# Sequence changes in a minibinder against a Strongyloidea galectin

The target was a galectin from Strongyloidea, possibly a single domain of the protein.

Target sequence: MHNVFTPTVPCAIPIRETLRPGCIIDIHGRVHTGDYRNFAVELLSGPHIILHVNFRFHEEYEVVMNSHSHGCWGEEIRQCNPIGHNEPFHLRIRVRPDYYKVEVNGEVVCRYPHRYPMEAAQAVGIKGDVIIKRVEFSGFLFSVDWNEEHDYGHAGYSAYGLDHYEPPVFHESHAYNAYFC

Starting binder sequence: SDEEFDEAAAELKRLLAASGYYSPEAVEAIVAPLERARKRGKVAEVLDFIRFLVRVLERRLRR

Here is the predicted structure of the unmutated complex.
Amino acid sequence: MHNVFTPTVPCAIPIRETLRPGCIIDIHGRVHTGDYRNFAVELLSGPHIILHVNFRFHEEYEVVMNSHSHGCWGEEIRQCNPIGHNEPFHLRIRVRPDYYKVEVNGEVVCRYPHRYPMEAAQAVGIKGDVIIKRVEFSGFLFSVDWNEEHDYGHAGYSAYGLDHYEPPVFHESHAYNAYFC
Amino acid sequence: SDEEFDEAAAELKRLLAASGYYSPEAVEAIVAPLERARKRGKVAEVLDFIRFLVRVLERRLRR
Repeated sequence: MHNVFTPTVPCAIPIRETLRPGCIIDIHGRVHTGDYRNFAVELLSGPHIILHVNFRFHEEYEVVMNSHSHGCWGEEIRQCNPIGHNEPFHLRIRVRPDYYKVEVNGEVVCRYPHRYPMEAAQAVGIKGDVIIKRVEFSGFLFSVDWNEEHDYGHAGYSAYGLDHYEPPVFHESHAYNAYFC
Repeated sequence: SDEEFDEAAAELKRLLAASGYYSPEAVEAIVAPLERARKRGKVAEVLDFIRFLVRVLERRLRR
């Protein structure tokens, strides 16, 4: 397994090996009071968002899930938000053949059907009013060193989660994708 | 070109199906947004992206 402890939010954490069924991403954190009144966990592929999981704590306490590719959001999936304000939480994203199984505190929130090839996932993005204790990657082969100092794809996400963030332009020869070629 | 797009999209569909991870419904859900982006005049960008996905899938399936 691979662990990232107390990453500063916002962040984009590299996924160093291809996602496949059996891969698990566990996120342990706590919601804090802030101006956004929400947080999001995302699976990123260049400028595209494979999976957007948005926990809202204003007006409607909902988890809103969607995908964004080629300038367009798809159909939203909404569920009740099980996370309490200022409470520790455990978010698990398990990759299955036909869907992502999204669980919060051991309860299934959604079986999110694939809308984008899982194999193209490059990073886990975390943004909003959240403090993260740990992000754990399990179910990968771990055949490469996940602790390498830098990642070309990570440079493309340098301002992720900030007001002035511009998603990287996706090109087949773009340097941040080089480790998959 | 539209011809290059059609060829790349067909190969993407073939590789997604060959993986065994995606139902026919999932394959269509993956490809439909690409077709819409093509119709909005983003052919070159979407073609580059599809070719990237094809390489990623080919690398995985050969292991």

All structures and all effects of sequence changes were inferred from computed predictions, not measured.

## Trial 1

The P33Q variant was evaluated, and the predicted effect was strongly beneficial. In binder helix 2, P33 had only grazed target S69, whereas Q33 packed against target Y116. Binder L34 also shifted from target H70 to Y116, and binder R40 reached target C72. Glutamine offers a longer side chain and restores the backbone NH that proline lacks, so better reach and a more regular helix may both have contributed. This variant became the reference.

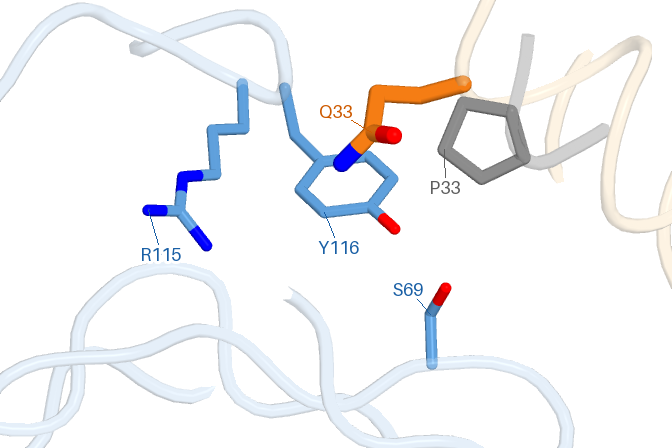
P33Q, with the old side chain in gray, the new one in orange, and target S69, R115 and Y116 in blue. Only one of the repeated predictions is pictured each time, with dashes for its possible hydrogen bonds; the text follows the consensus of the predictions, so the two can differ.

## Trial 2

Versus the reference, Y22H+V46M+V56A was predicted to bind far worse. Binder loop residue Y22 had packed against target H114, P117, M118 and E119, hydrogen bonding to E119 and the M118 backbone. In helix 3, V46 had contacted target H70, and V56 target E119 and F180. The variant could not be placed reliably on the target. Losing the tyrosine's network was a plausible cause, but no replacement was isolated.

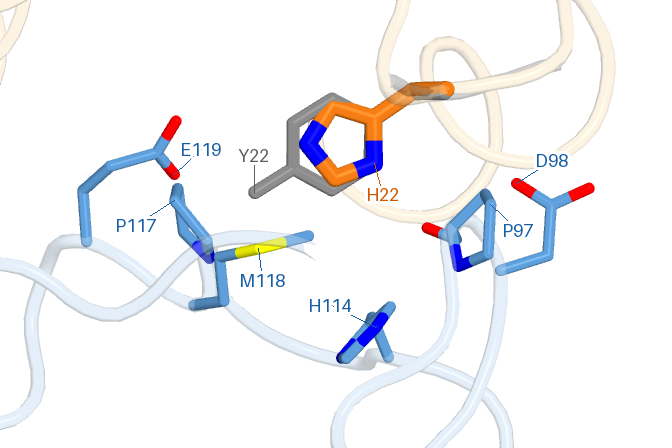
Y22H, laid onto the earlier design's pose, with target D98, H114, P117, M118 and E119.

## Trial 3

With R59K, the binder was predicted to hold the target about as tightly. R59, in helix 3, had packed against target F180 and hydrogen bonded to its backbone, while lysine only brushed F180 and C181. The hydrogen bond thus seemed dispensable. The reference was unchanged.

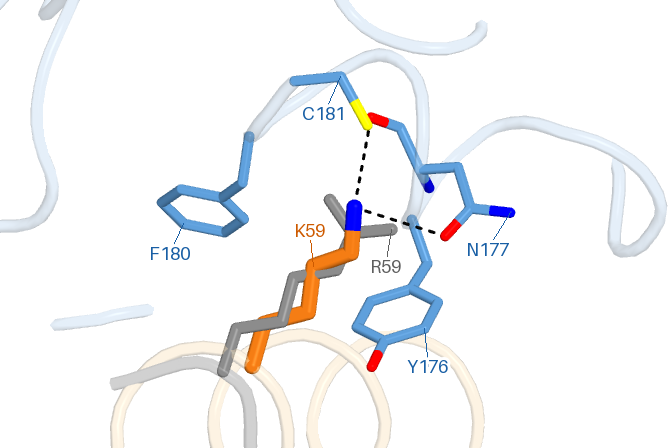
R59K with target Y176, N177, F180 and C181.

## Trial 4

According to the model, L16N probably impaired recognition of the target severely. L16, in binder helix 1, had packed against target P117, and the variant had no dependable bound position. Asparagine is shorter, polar and less suited to helices, so it may have removed a hydrophobic contact with the proline ring, loosened the binder's fold, or both. It was not retained.

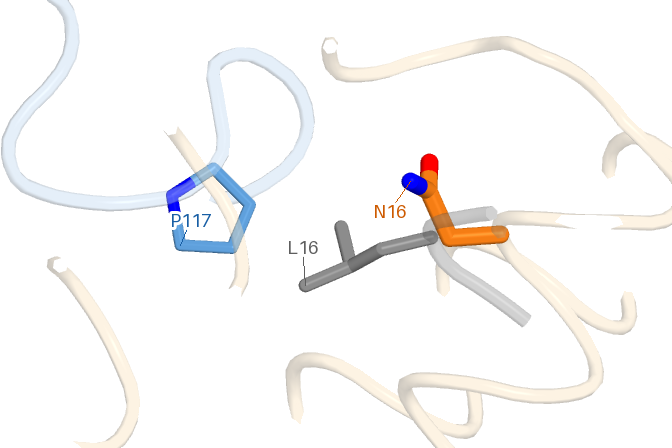
L16N, laid onto the earlier design's pose, with target P117.

## Trial 5

Y21D+V27I+V46A was flagged for a predicted gain in affinity. Binder loop residue Y21 had packed against target R20, P21 and M118; D21 kept only P21 and lay near the like charge of target E119. Position 27, in helix 2, made no lasting target contact before or after, and A46 only grazed target H70, against which V46 had packed.

These local changes did not explain the gain. Contacts formed elsewhere, including binder I30 with target H114 and a hydrogen bond from binder K42 to the target H70 backbone, hinted at a small repositioning. No replacement could be credited alone, and all three joined Q33 in the new reference.

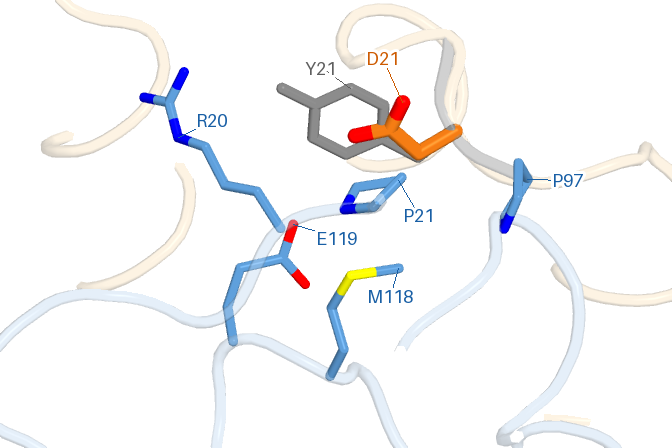
Y21D with target R20, P21, M118 and E119.

## Trial 6

Relative to the reference, R55E left the predicted interaction neither stronger nor weaker. R55, in binder helix 3, had no persistent target contact, while glutamate packed against target Y176. Neither this contact nor the charge reversal appeared to matter much, and the replacement was not kept.

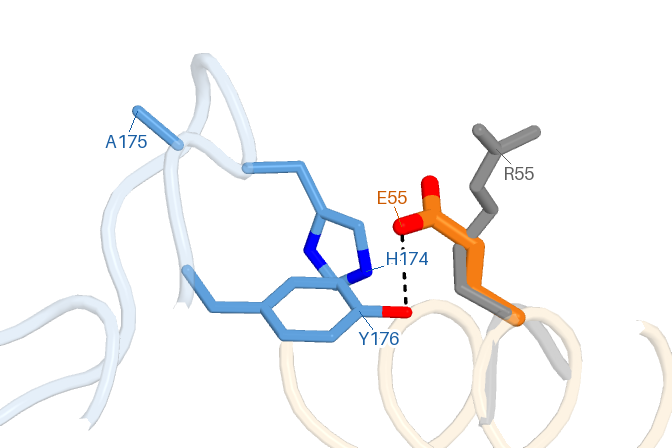
R55E with target H174, A175 and Y176.

## Trial 7

Evaluation of F52I returned a detrimental prediction. F52, in binder helix 3, had packed against target A120, Q122 and F170, but isoleucine retained only F170. The smaller, branched side chain probably could not span the surface covered by the flat ring, suggesting that hydrophobicity alone was insufficient here. The reference kept F52.

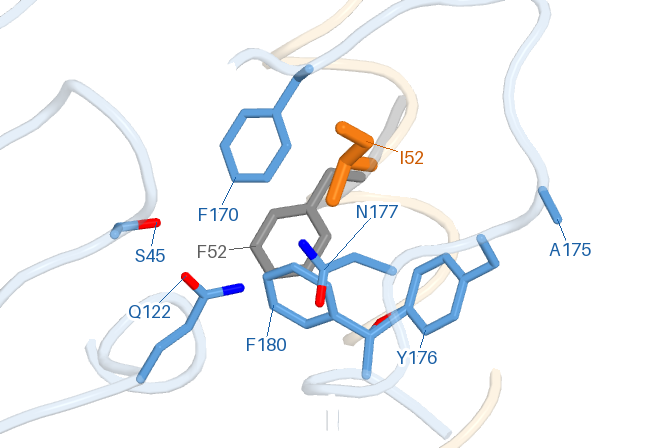
F52I with target S45, Q122, F170 and N177.

## Trial 8

Compared with the reference, R62M was expected to bind about equally well. Neither side chain, in the binder's C-terminal tail, stayed in contact with the target. Binder D48 lost its packing against target F170 at no evident cost. The replacement was not carried forward.

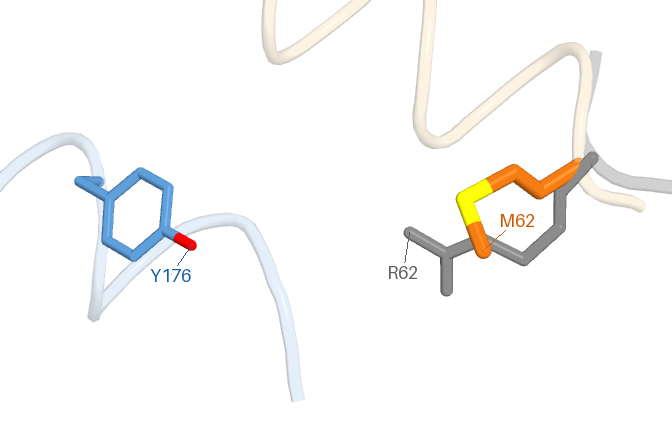
R62M with target Y176.

## Trial 9

With L16R+Q33N+R59Y, the binder was predicted to hold the target far less tightly. R16 lost the leucine's contact with target P117. Binder Q33, which in the reference packed against target R115 and Y116 and hydrogen bonded to Y116, gave way to a shorter amide that still touched Y116 but bonded to the R115 backbone. Y59 only skimmed target F180 and C181.

Binder Y22 also lost its contact with target P117. The result was consistent with the need for a nonpolar residue at position 16 suggested by trial 4, although the other replacements may have contributed. The reference stood.

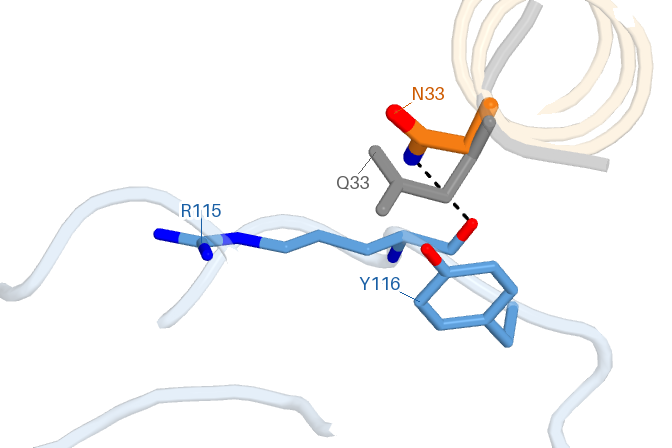
Q33N with target R115 and Y116.

## Trial 10

The model indicated that A26E+Q33Y+R51K probably caused a large loss of target recognition. In the reference, binder A26 lay at the edge of target D98, Q33 hydrogen bonded to target Y116, and R51 formed a salt bridge with target E172. No reliable complex was obtained for the variant. Glutamate may have repelled D98, or tyrosine may have crowded the Y116 site, but the causes could not be separated. None was retained.

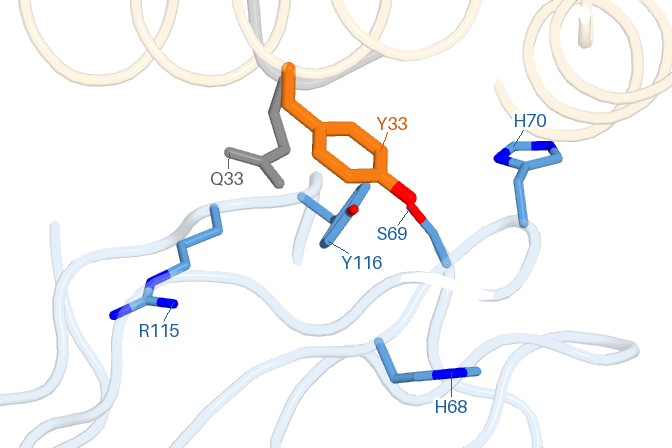
Q33Y, laid onto the earlier design's pose, with target S69, H70, R115 and Y116.

## Trial 11

D48E+V56A+R60Q registered as probably neutral for predicted affinity. All three lay in binder helix 3. E48 only brushed target F170 and H171, and A56 kept target E119 but lost F180. Q60 packed against target T18 and E119, giving up the arginine's salt bridge to E119 along with its proximity to positively charged target R20.

Binder R51 also lost its salt bridge to target E172, so neither ion pair seemed essential. The tolerance of V56A here pointed toward Y22H or V46M as the problem in trial 2. The reference was unchanged.

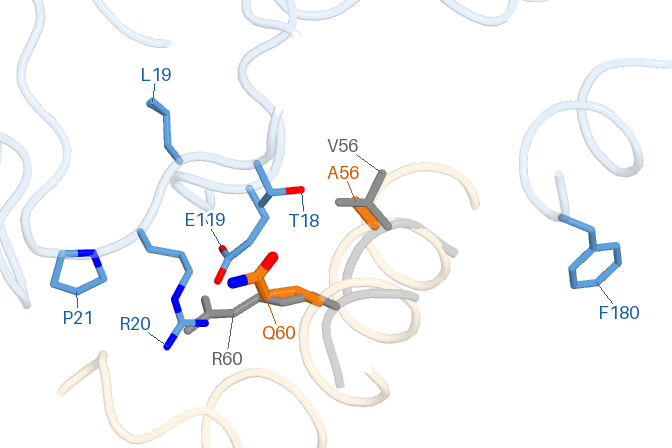
R60Q and V56A with target T18, R20, E119 and F180.

## Trial 12

Relative to the reference, D48E+R51K+R55A made the modelled interaction no stronger or weaker. Binder E48 packed against target F170 as aspartate had, K51 preserved the salt bridge to target E172, and A55 lightly touched target Y176. The conserved charges probably accounted for this tolerance, which also made R51K an unlikely sole cause of the loss in trial 10. The set was not adopted.

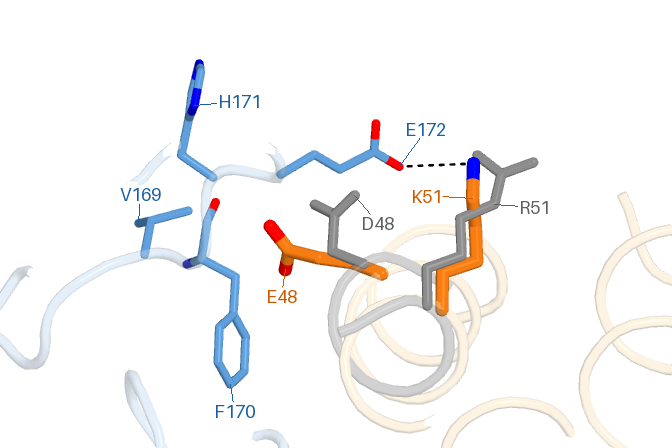
D48E and R51K with target F170, H171 and E172.

## Trial 13

The E45Q+F52N+R60Y variant was assessed as strongly detrimental to predicted binding. In the reference, the backbone of binder E45 hydrogen bonded to target H70, F52 covered target A120, Q122 and F170, and R60 paired with target E119. The model found no convincing placement for the variant. Given trial 7, a small polar residue at position 52 was the leading suspect, though it was not tested alone. The reference remained.

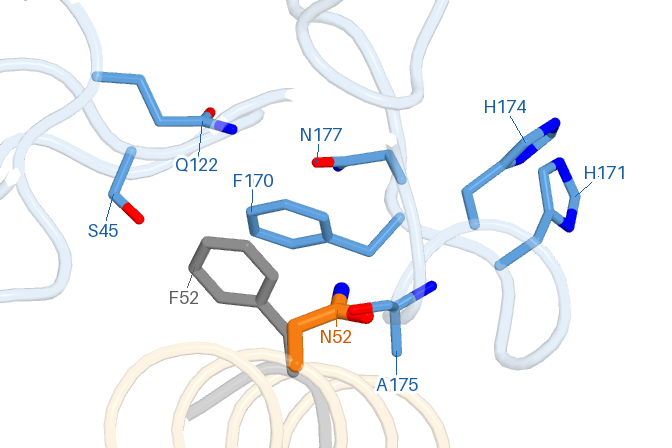
F52N, laid onto the earlier design's pose, with target S45, Q122 and F170.

## Trial 14

Against the reference, F49Y was predicted to bind about as well. F49, in binder helix 3, had packed against target H48, H70, Y116 and F170. Tyrosine kept all but Y116 and added packing and a hydrogen bond with target S45, while binder K42 lost its bond to the target H70 backbone. The site apparently accommodated the hydroxyl without net benefit, and F49 was kept.

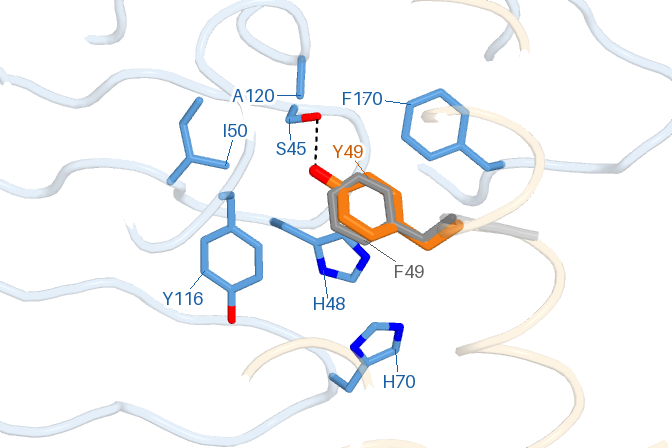
F49Y with target S45, H48, H70, Y116 and F170.

## Trial 15

With R40T, the binder appeared in the model to hold the target just as tightly. R40, in helix 2, had packed against target C72, whereas the shorter threonine made no sustained contact. That interaction probably contributed little. The replacement was not adopted.

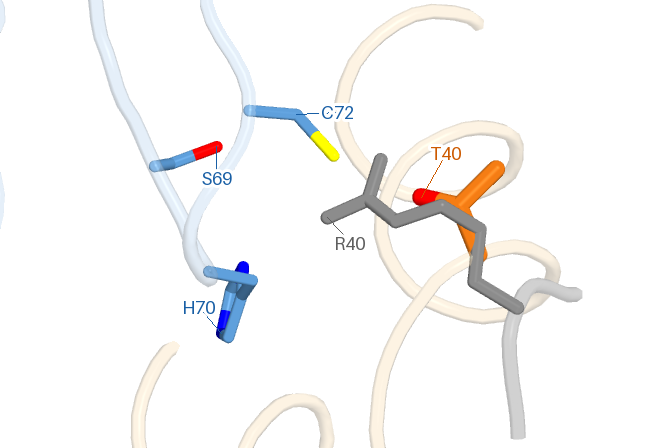
R40T with target S69, H70 and C72.

## Trial 16

Per the model, D21Y+Q33P+A46V probably weakened recognition of the target greatly. These replacements restored the starting sequence except for I27. Binder Y21 regained target M118, V46 made no stable contact, and P33 merely grazed target H70. Binder positions 33 and 34 both lost target Y116, mirroring trial 1 and suggesting that the proline was a major cause. I27 alone evidently did not sustain the earlier gains, and the reference was kept.

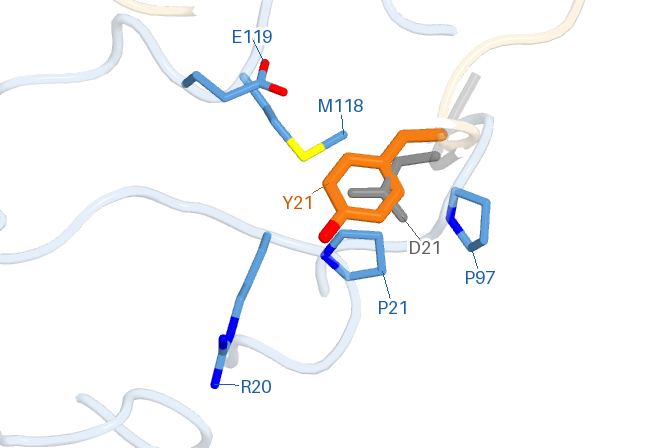
D21Y with target R20, P21, M118 and E119.

## Trial 17

E45Q+F49M+F52Y was flagged for a large predicted loss of affinity. Binder Q45 lost the backbone hydrogen bond to target H70. M49 kept target H48 and Y116 but lost H70 and F170. Y52 hydrogen bonded to target Q122 and packed against F170, A175 and Y179, but no longer against A120. Binder Q33 also lost its hydrogen bond to target Y116.

Changing both phenylalanines may have disturbed the seating of helix 3, although individual effects were unresolved. The variant was not retained.

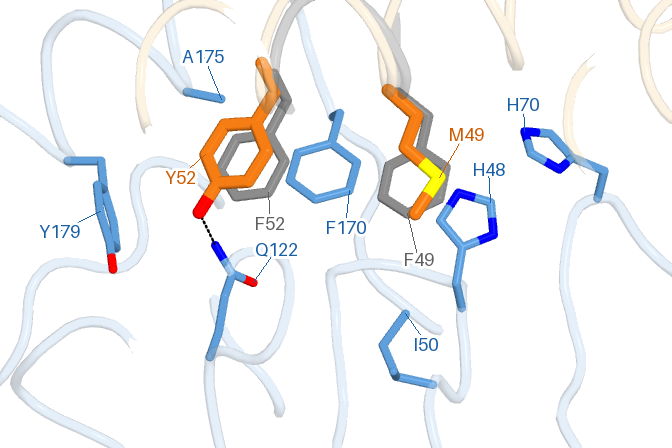
F52Y and F49M with target H48, H70, Q122, F170, A175 and Y179.

## Trial 18

Relative to the reference, R60N left the predicted interaction essentially unchanged. Asparagine exchanged the salt bridge with target E119 for packing and a hydrogen bond with target T18, and was no longer a like charge beside target R20. As in trial 11, these changes may have offset one another. The reference kept R60.

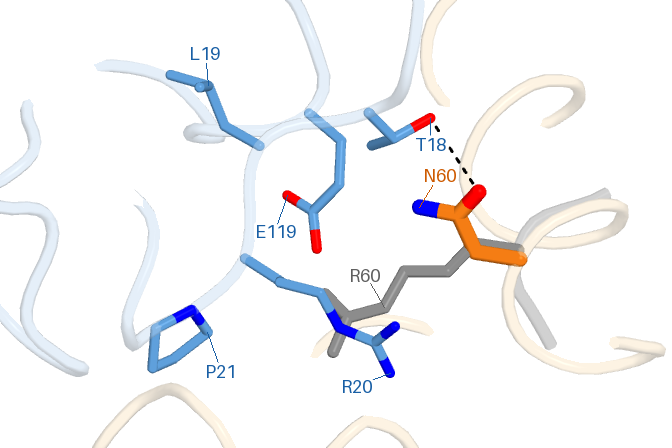
R60N with target T18, R20 and E119.

## Final design and interface preferences

The best design was the trial 5 variant, carrying Y21D+V27I+P33Q+V46A. It had a confidently modelled interface and was predicted to bind far better than the starting design.

Final binder sequence: SDEEFDEAAAELKRLLAASGDYSPEAIEAIVAQLERARKRGKVAEALDFIRFLVRVLERRLRR

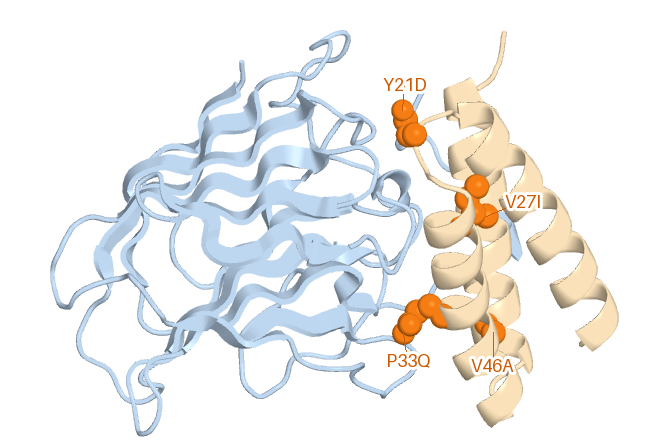
The final complex, with the target in pale blue, the binder in pale orange and side chains that differ from the start as orange spheres.

The predictions favored a binder that covered the target segment from H114 to A120 and the surface around target H48, H70 and F170. The clearest single-replacement evidence supported glutamine over proline at binder position 33, against target Y116; leucine at 16, against target P117; and phenylalanine at 52, spanning target A120, Q122 and F170. Position 49 accepted either phenylalanine or tyrosine. Binder Y22 also appeared central, hydrogen bonding to target M118 and E119, though it was changed only in combination. D21, I27 and A46 were favored as a set, for reasons that remained unclear.

Binder positions 40, 48, 51, 55, 56, 59, 60 and 62 each tolerated at least one replacement, and neither the loss of a peripheral salt bridge nor an added hydrogen bond reliably moved the prediction. The predictions argued against proline at 33, polar or charged residues at 16 and smaller side chains at 52. Less certainly, because the evidence came from combined replacements, they disfavored glutamate at 26, asparagine or tyrosine at 33, and loss of the aromatic ring at 49.